Scientist: The target is a cellobiose dehydrogenase cytochrome domain-containing protein, possibly just one domain of it: MMKYIVSLSAFASTALAAVTAIPSFTLQAVAPGQPFDGMPLTLNGPLAGLGHEGSTVRFYATGNDDNAYAWSLHGFPIGIIDTPAVLVGNAAFNLAFLSLPEQTGKQYGENLMMDNWTFTTGRPSIKIAPGAGKFLSYNFEQRWFAFPAQEQGKWNVMWWDGSCCVTANGIPLKLKLVESNARADS

The starting design is a 67-residue minibinder: MKIPTKNALIGIFLIDKETGTASGLIIYENKKGRLKHKKYTMPADSPDAKELKEALKKAKNFKEIIV

The predicted pose of the binder on its target:
């Protein structure tokens, strides 16, 4: 029934994903001693962060034809067709899920990066497929920082390119892949 | 236009009536079993849009969205 309805609803997109057995993941913050340690990443609009009241970040991965080490990430729900994970900003980059990244990403910064997602087990390795317990990186770099958001108890998760002069309120963290149930909102 | 229909798992075809565009997403496994995707955009009234829709329908799970 719902797969035949012209709809922008997240429920219809979730139902399609639940029928198809494609491995999917959420992200868990790893930052021992920090208040957000162990929290799942959640959305504030299209932006991934910690403590926000939006949907839990959930995605699946596809391989890049031009780079055997690189992956593209696709967010849930499957909305208008595809919701790629991107890094968008200038020196500090928001982790975002944008269905039209080249059109809507400019509000967050001049630079847009996508399709070079990589994974690690915490040991040096560059040829790792996505999987539970692995850590998310971009272009082989785990440069994740949590910055306090305006609301207490909430943080924005950003990727820092290592350049100087970024405000030093960032708390480093790792983003661990956790296997998601494709049929459930658990 | 190459549309990988062999071992296609998900096919999504979207028509945007306001802009007159057709869009496609196909998710498939390549010969090595690695999950891959391709995206397409074209005028909705083009012959290529009809070809795209028919190819996406070959996926195990097909969805059409009209907005």
């Amino acid at each position: 029934m719902m797969k035949y309805i012209v709809s922008l609803s997240a429920f219809a997109s979730t139902a399609l994903a639940a029928v198809t057995a494609i491995p999917s993941f959420t992200l868990q913050a790893v930052a021992p001693g920090q208040p957000f340690d162990g929290m799942p990443l959640t959305l504030n609009g299209p932006l991934a962060g910690l403590g926000h009241e939006g949907s839990t970040v959930r995605f699946y991965a596809t391989g890049n034809d031009d780079n055997a080490y690189a992956w593209s990430l696709h967010g849930f729900p499957i909305g208008i067709i595809d919701t790629p994970a991107v890094l968008v900003g200038n020196a500090a980059f928001n982790l975002a899920f944008l269905s039209l990244p080249e059109q809507t990403g400019k509000q967050y910064g001049e630079n847009l990066m996508m399709d070079n997602w990589t994974f690690t087990t915490g040991r040096p390795s560059i040829k790792i497929a996505p999987g539970a317990g692995k850590f998310l990186s971009y272009n082989f770099e785990q440069r994740w920082f949590a910055f306090p958001a305006q609301e207490q108890g909430k943080w924005n998760v950003m990727w820092w390119d290592g350049s100087c002069c970024v405000t030093a309120n960032g708390i480093p963290l790792k983003l661990k892949l956790v296997e998601s149930n494709a049929r459930a909102d658990s | 236009m190459k549309i990988p229909t062999k071992n296609a798992l998900i096919g999504i075809f979207l028509i945007d009536k306001e802009t007159g565009t057709a869009s496609g997403l196909i998710i498939y496994e390549n010969k090595k079993g690695r999950l891959k995707h391709k995206k397409y955009t074209m005028p909705a009234d083009s012959p290529d849009a009809k070809e795209l829709k028919e190819a996406l329908k070959k996926a195990k799970n097909f969805k059409e969205i009209i907005v």

Where does it sit?

Colleague: Its third strand pairs with the target strand at G63, while its first two lie against target residues including I22, Y60 and I80. All structures and outcomes here are computed, not measured.

Scientist: Will the target be bound less tightly after changing the binder's L to V at position 14, G to Y at 24, L to V at 25 and N to M at 61?

Colleague: Yes, far less tightly, by prediction. Binder L14 and L25 originally cover target I80 to D82, and N61 meets target L16 and V19. The mutant has no reliable pose. Tyrosine may crowd the glycine's space, but no change is isolated.

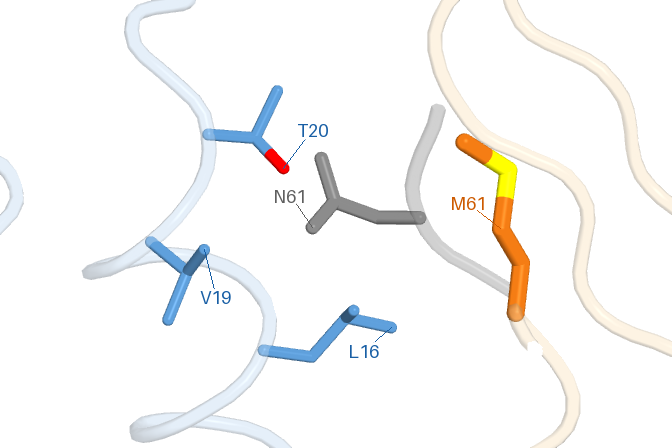
N to M at position 61, overlaid on the earlier pose, with the old side chain gray, the new orange, and target L16, V19 and T20 blue. Here and below, any dashes link polar atoms that lie close in one sampled model; the description keeps to bonds found in a majority of the models.

Scientist: Does changing K to E at position 2, I to L at 10 and 27, and N to E at 61 weaken binding?

Colleague: No, predicted binding strengthens, making this the working design. The binder shifts: position 10 leaves target L16, T20 and I22 for I78 and A184, while position 27 adds target I22 to Y60. Leucine's shape may suit this hydrophobic patch better, though the credit is shared. Binder E61 only grazes the target, and E2 makes no lasting contact.

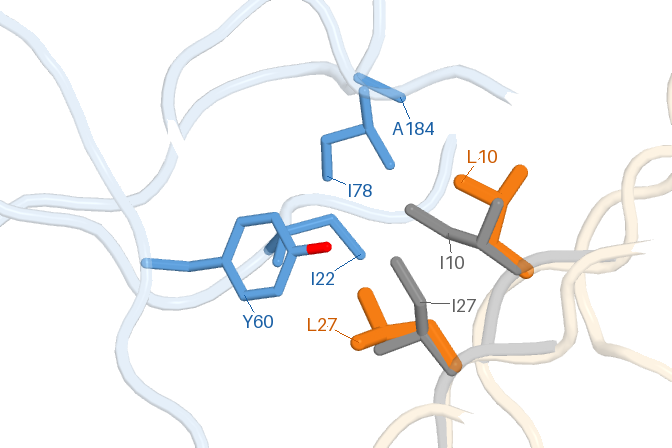
I to L at positions 10 and 27, with the old binder overlaid on the new pose, near target I22, Y60, I78 and A184.

Scientist: Do H to P at position 37 and K to Q at 39 bring stronger binding than the working design's?

Colleague: Yes, stronger binding is predicted, and both stay. In the third strand, proline gives up histidine's hydrogen bond to target Y60 but still rests on T62. Lysine only brushed target I80 and D82, whereas glutamine hydrogen-bonds to the I80 backbone, which may anchor the shifted pose.

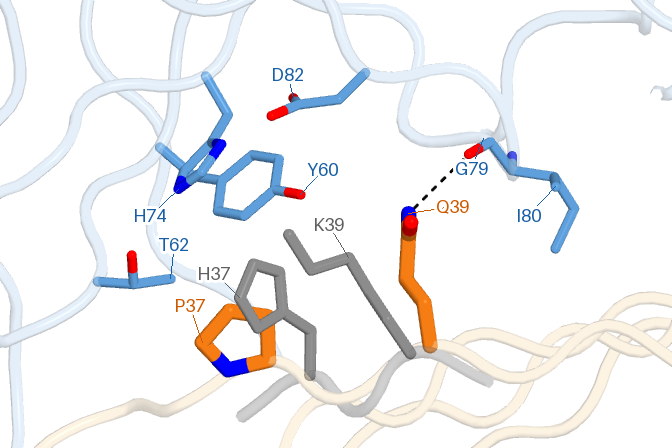
H to P at position 37 and K to Q at 39, near target Y60, T62, I80 and D82.

Scientist: Does it bind better with L to Q at position 35 and P to L at 43?

Colleague: No, it is modelled as far worse, with no dependable placement. Binder P43 hardly reaches the target, but L35 lies against target I22, Y60 and T62 and pairs backbones with G63. A polar amide probably suits that spot poorly.

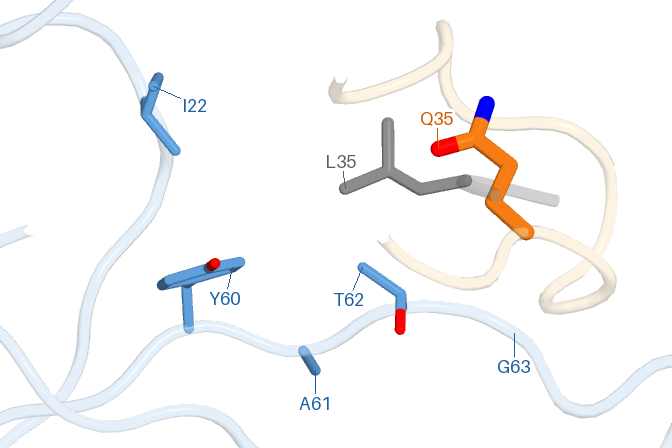
L to Q at position 35, near target I22, Y60, T62 and G63.

Scientist: Will the hold loosen after L to F at position 25 and K to I at 36?

Colleague: Yes, the predicted hold is far looser. Binder F25 meets target I80, but I36 merely touches target G63, losing lysine's hydrogen bond there and its salt bridge to D65. That loss may matter, as may the first strand's lost contacts with target V19, I22 and I78.

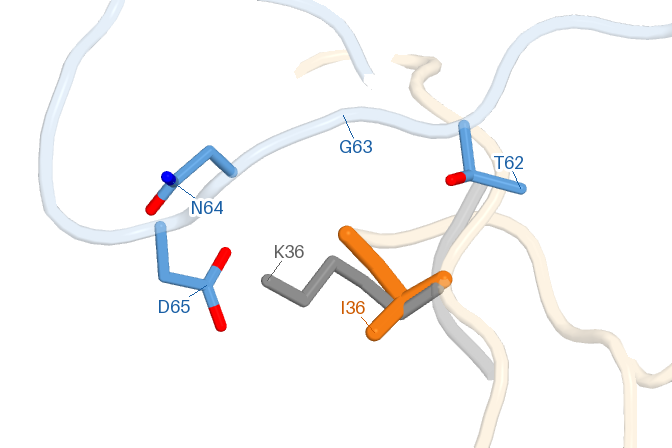
K to I at position 36, near target G63 and D65.

Scientist: Do T to M at position 21, L to Y at 27, R to S at 34 and L to H at 35 weaken binding?

Colleague: Yes, computed binding falls sharply, and no trustworthy pose emerges. Both leucines normally cover target I22 and Y60, and the arginine bonds to the target's N64 backbone. More polar rings and a short serine plausibly replace them badly.

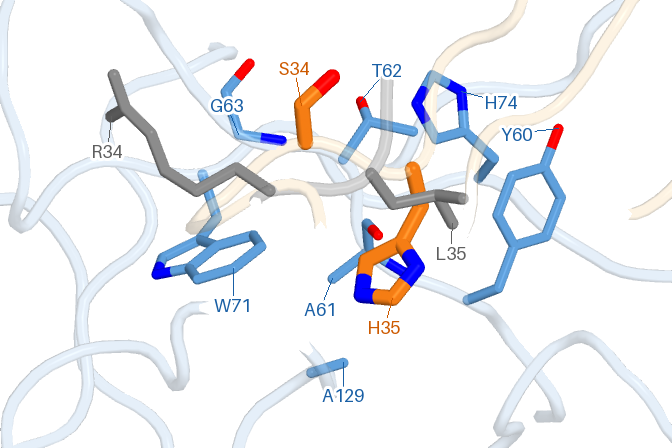
R to S at position 34 and L to H at 35, overlaid on the earlier pose, near target Y60, T62, G63 and W71.

Scientist: Does stronger binding come from E to K at position 29 and E to L at 61?

Colleague: No, predicted binding probably weakens. Position 29 has no steady contact either way. In the working design, E61 now hydrogen-bonds to target loop residues T20 and A21. Leucine's side chain cannot, and it meets target L16 instead.

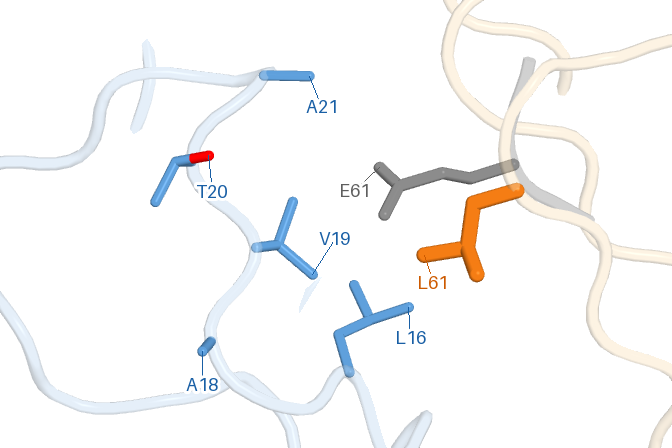
E to L at position 61, near target L16, T20 and A21.

Scientist: Is binding better with L to E at position 14 and L to A at 27?

Colleague: No, it is expected to be far worse, and the pose is uncertain. Binder L14 lies on target A10 and I80, and binder L27 on target I22 and Y60. Either the added charge or alanine's short reach could be responsible.

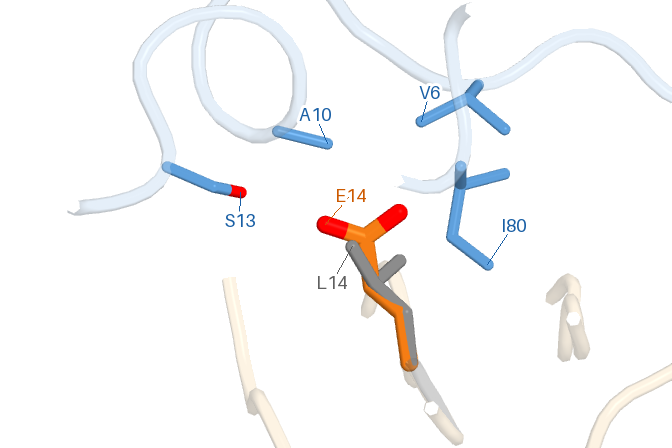
L to E at position 14, overlaid on the earlier pose, near target A10 and I80.

Scientist: Will the target be held less tightly after L to Q at position 27 and T to W at 41?

Colleague: Yes, far less tightly in the prediction, with no settled pose. Glutamine would put a polar group against target I22 and Y60, though tryptophan might also crowd the place where threonine meets target Y4.

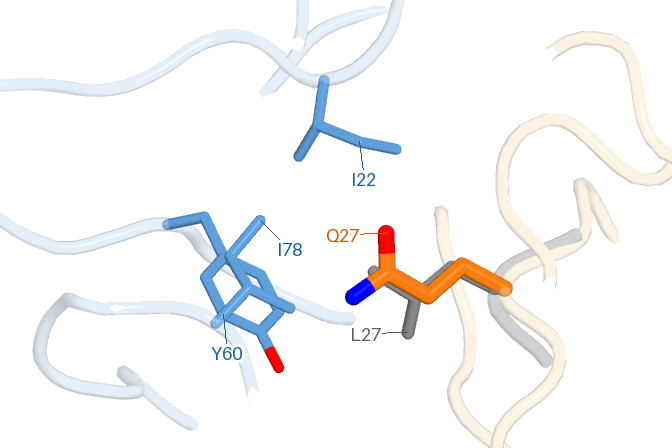
L to Q at position 27, overlaid on the earlier pose, near target I22, Y60 and I78.

Scientist: Does L to E at position 14 weaken binding when paired with E to K at 18?

Colleague: No, modelled binding strengthens, and both join the working design. Binder E14 keeps target I80 but leaves A10, and binder positions 16 and 18 release target S7 as the pose shifts. These losses don't explain the gain. The result does suggest that alanine at 27 was the problem in the earlier pairing.

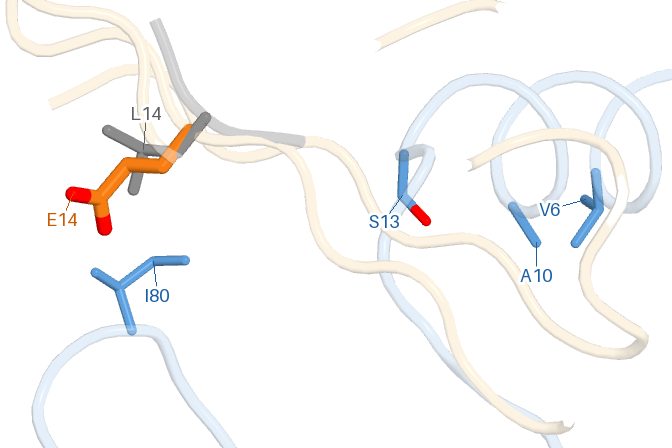
L to E at position 14, near target V6, A10, S13 and I80.

Scientist: Do K to Y at position 36, Q to I at 39, F to V at 62 and K to Y at 63 give stronger binding?

Colleague: No, predicted binding is far weaker. Binder V62 and Y63 gain contacts near the target's N-terminus, including K3. However, position 36 loses its bonds to target G63 and D65, and 39 its bond to target I80. The new contacts apparently cannot replace those polar anchors.

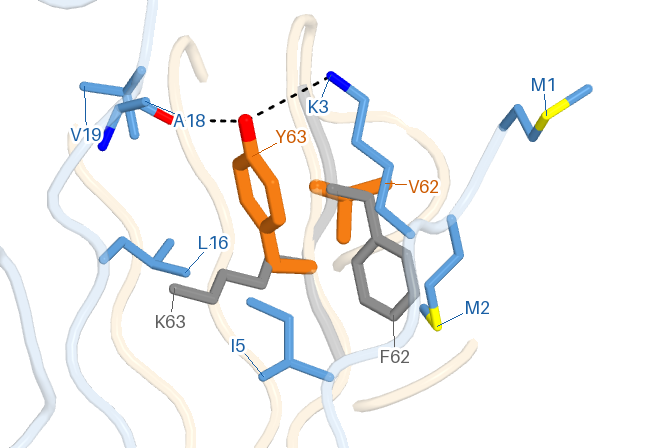
K to Y at position 63 and F to V at 62, with the old binder overlaid on the new pose, near target M2, K3, L16 and V19.

Scientist: Does a mutant with S to F at position 23, L to V at 25, L to I at 27 and K to Y at 63 bind better?

Colleague: No, it is computed to be far worse and cannot be placed reliably. Binder S23 sits against target I80, where phenylalanine may be too large, but the other changes could contribute.

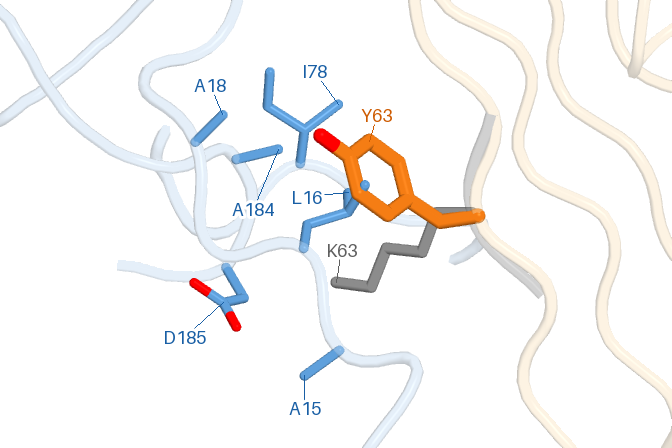
K to Y at position 63, overlaid on the earlier pose, near target L16, I78 and D185.

Scientist: Will binding be less tight after S to V at position 23 and L to W at 27?

Colleague: Yes, much less tight, as modelled. Valine still touches target I80, and tryptophan meets target I22 and I78 and hydrogen-bonds to Y60. Yet the binder moves, and its I12 and Q39 lose their hold on target I80. The added bulk may displace it.

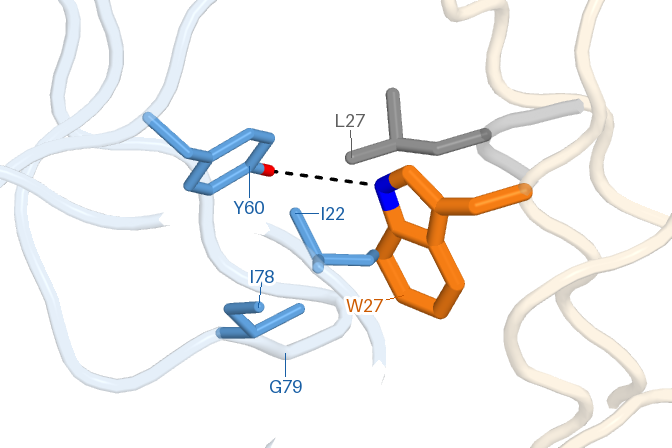
L to W at position 27, near target I22, Y60 and I78.

Scientist: Do I to Y at position 12 and P to S at 37 weaken binding?

Colleague: Yes, they are predicted to. Tyrosine keeps target I78 and I80 and adds G79, but serine only skims target T62. Binder L35 also loses target I22, and E61 its bond to target T20, suggesting a poorer overall fit.

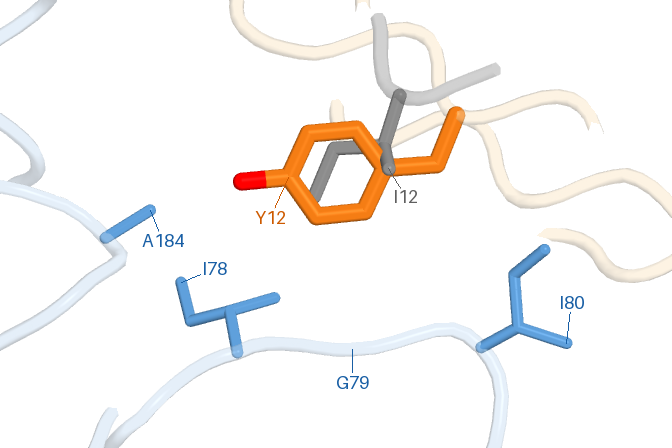
I to Y at position 12, near target I78, G79 and I80.

Scientist: Do E to K at position 2, L to I at 27, P to Q at 37 and E to N at 61 strengthen binding?

Colleague: No, expected binding weakens. Glutamine hydrogen-bonds to target Y60 and H74, and isoleucine adds target I78. But the pose shifts, and asparagine rests on target V19 without glutamate's bonds to T20 and A21, which may outweigh those gains.

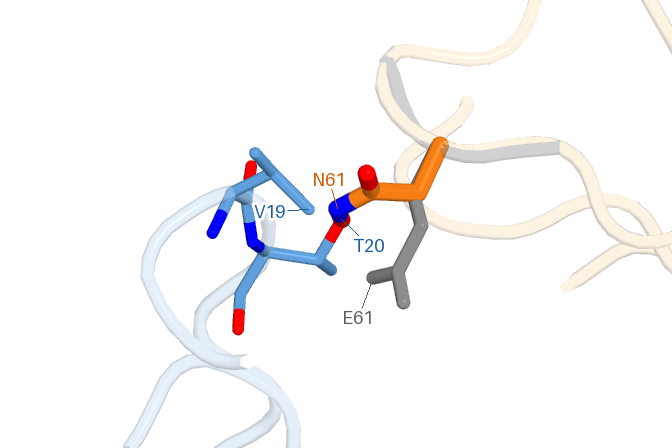
E to N at position 61, with the old binder overlaid on the new pose, near target V19 and T20.

Scientist: Which design is best overall?

Colleague: The one carrying E2, L10, E14, K18, L27, P37, Q39 and E61. Its interface is confidently modelled, and it is predicted to bind far better than the start: MEIPTKNALLGIFEIDKKTGTASGLILYENKKGRLKPKQYTMPADSPDAKELKEALKKAKEFKEIIV

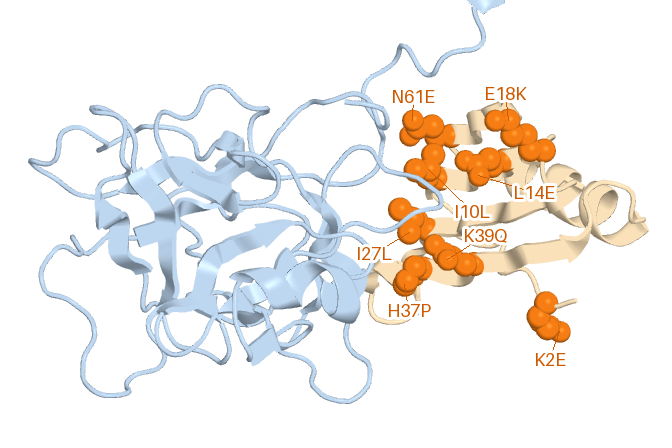
The final complex, with the target pale blue, the binder pale orange and side chains that differ from the start as orange spheres.

Scientist: What does this target want from a binder?

Colleague: The changes came in groups, so individual roles are inferred. The predictions favor medium-sized aliphatic side chains at binder positions 10, 12, 27 and 35, covering target I22, Y60, I78 and I80. Along the third strand, they favor R34 bonding to the target's backbone, L35 pairing with target G63, K36 reaching target D65, compact P37 on target T62, and Q39 bonding to target I80. Glutamate at 61 holds the target's T20 and A21 loop.

They disfavor mutants with tiny, polar or bulky residues at 27, polar ones at 35 or larger ones at 23, and those that trade the polar anchors at 36, 39 and 61 for hydrophobic contact.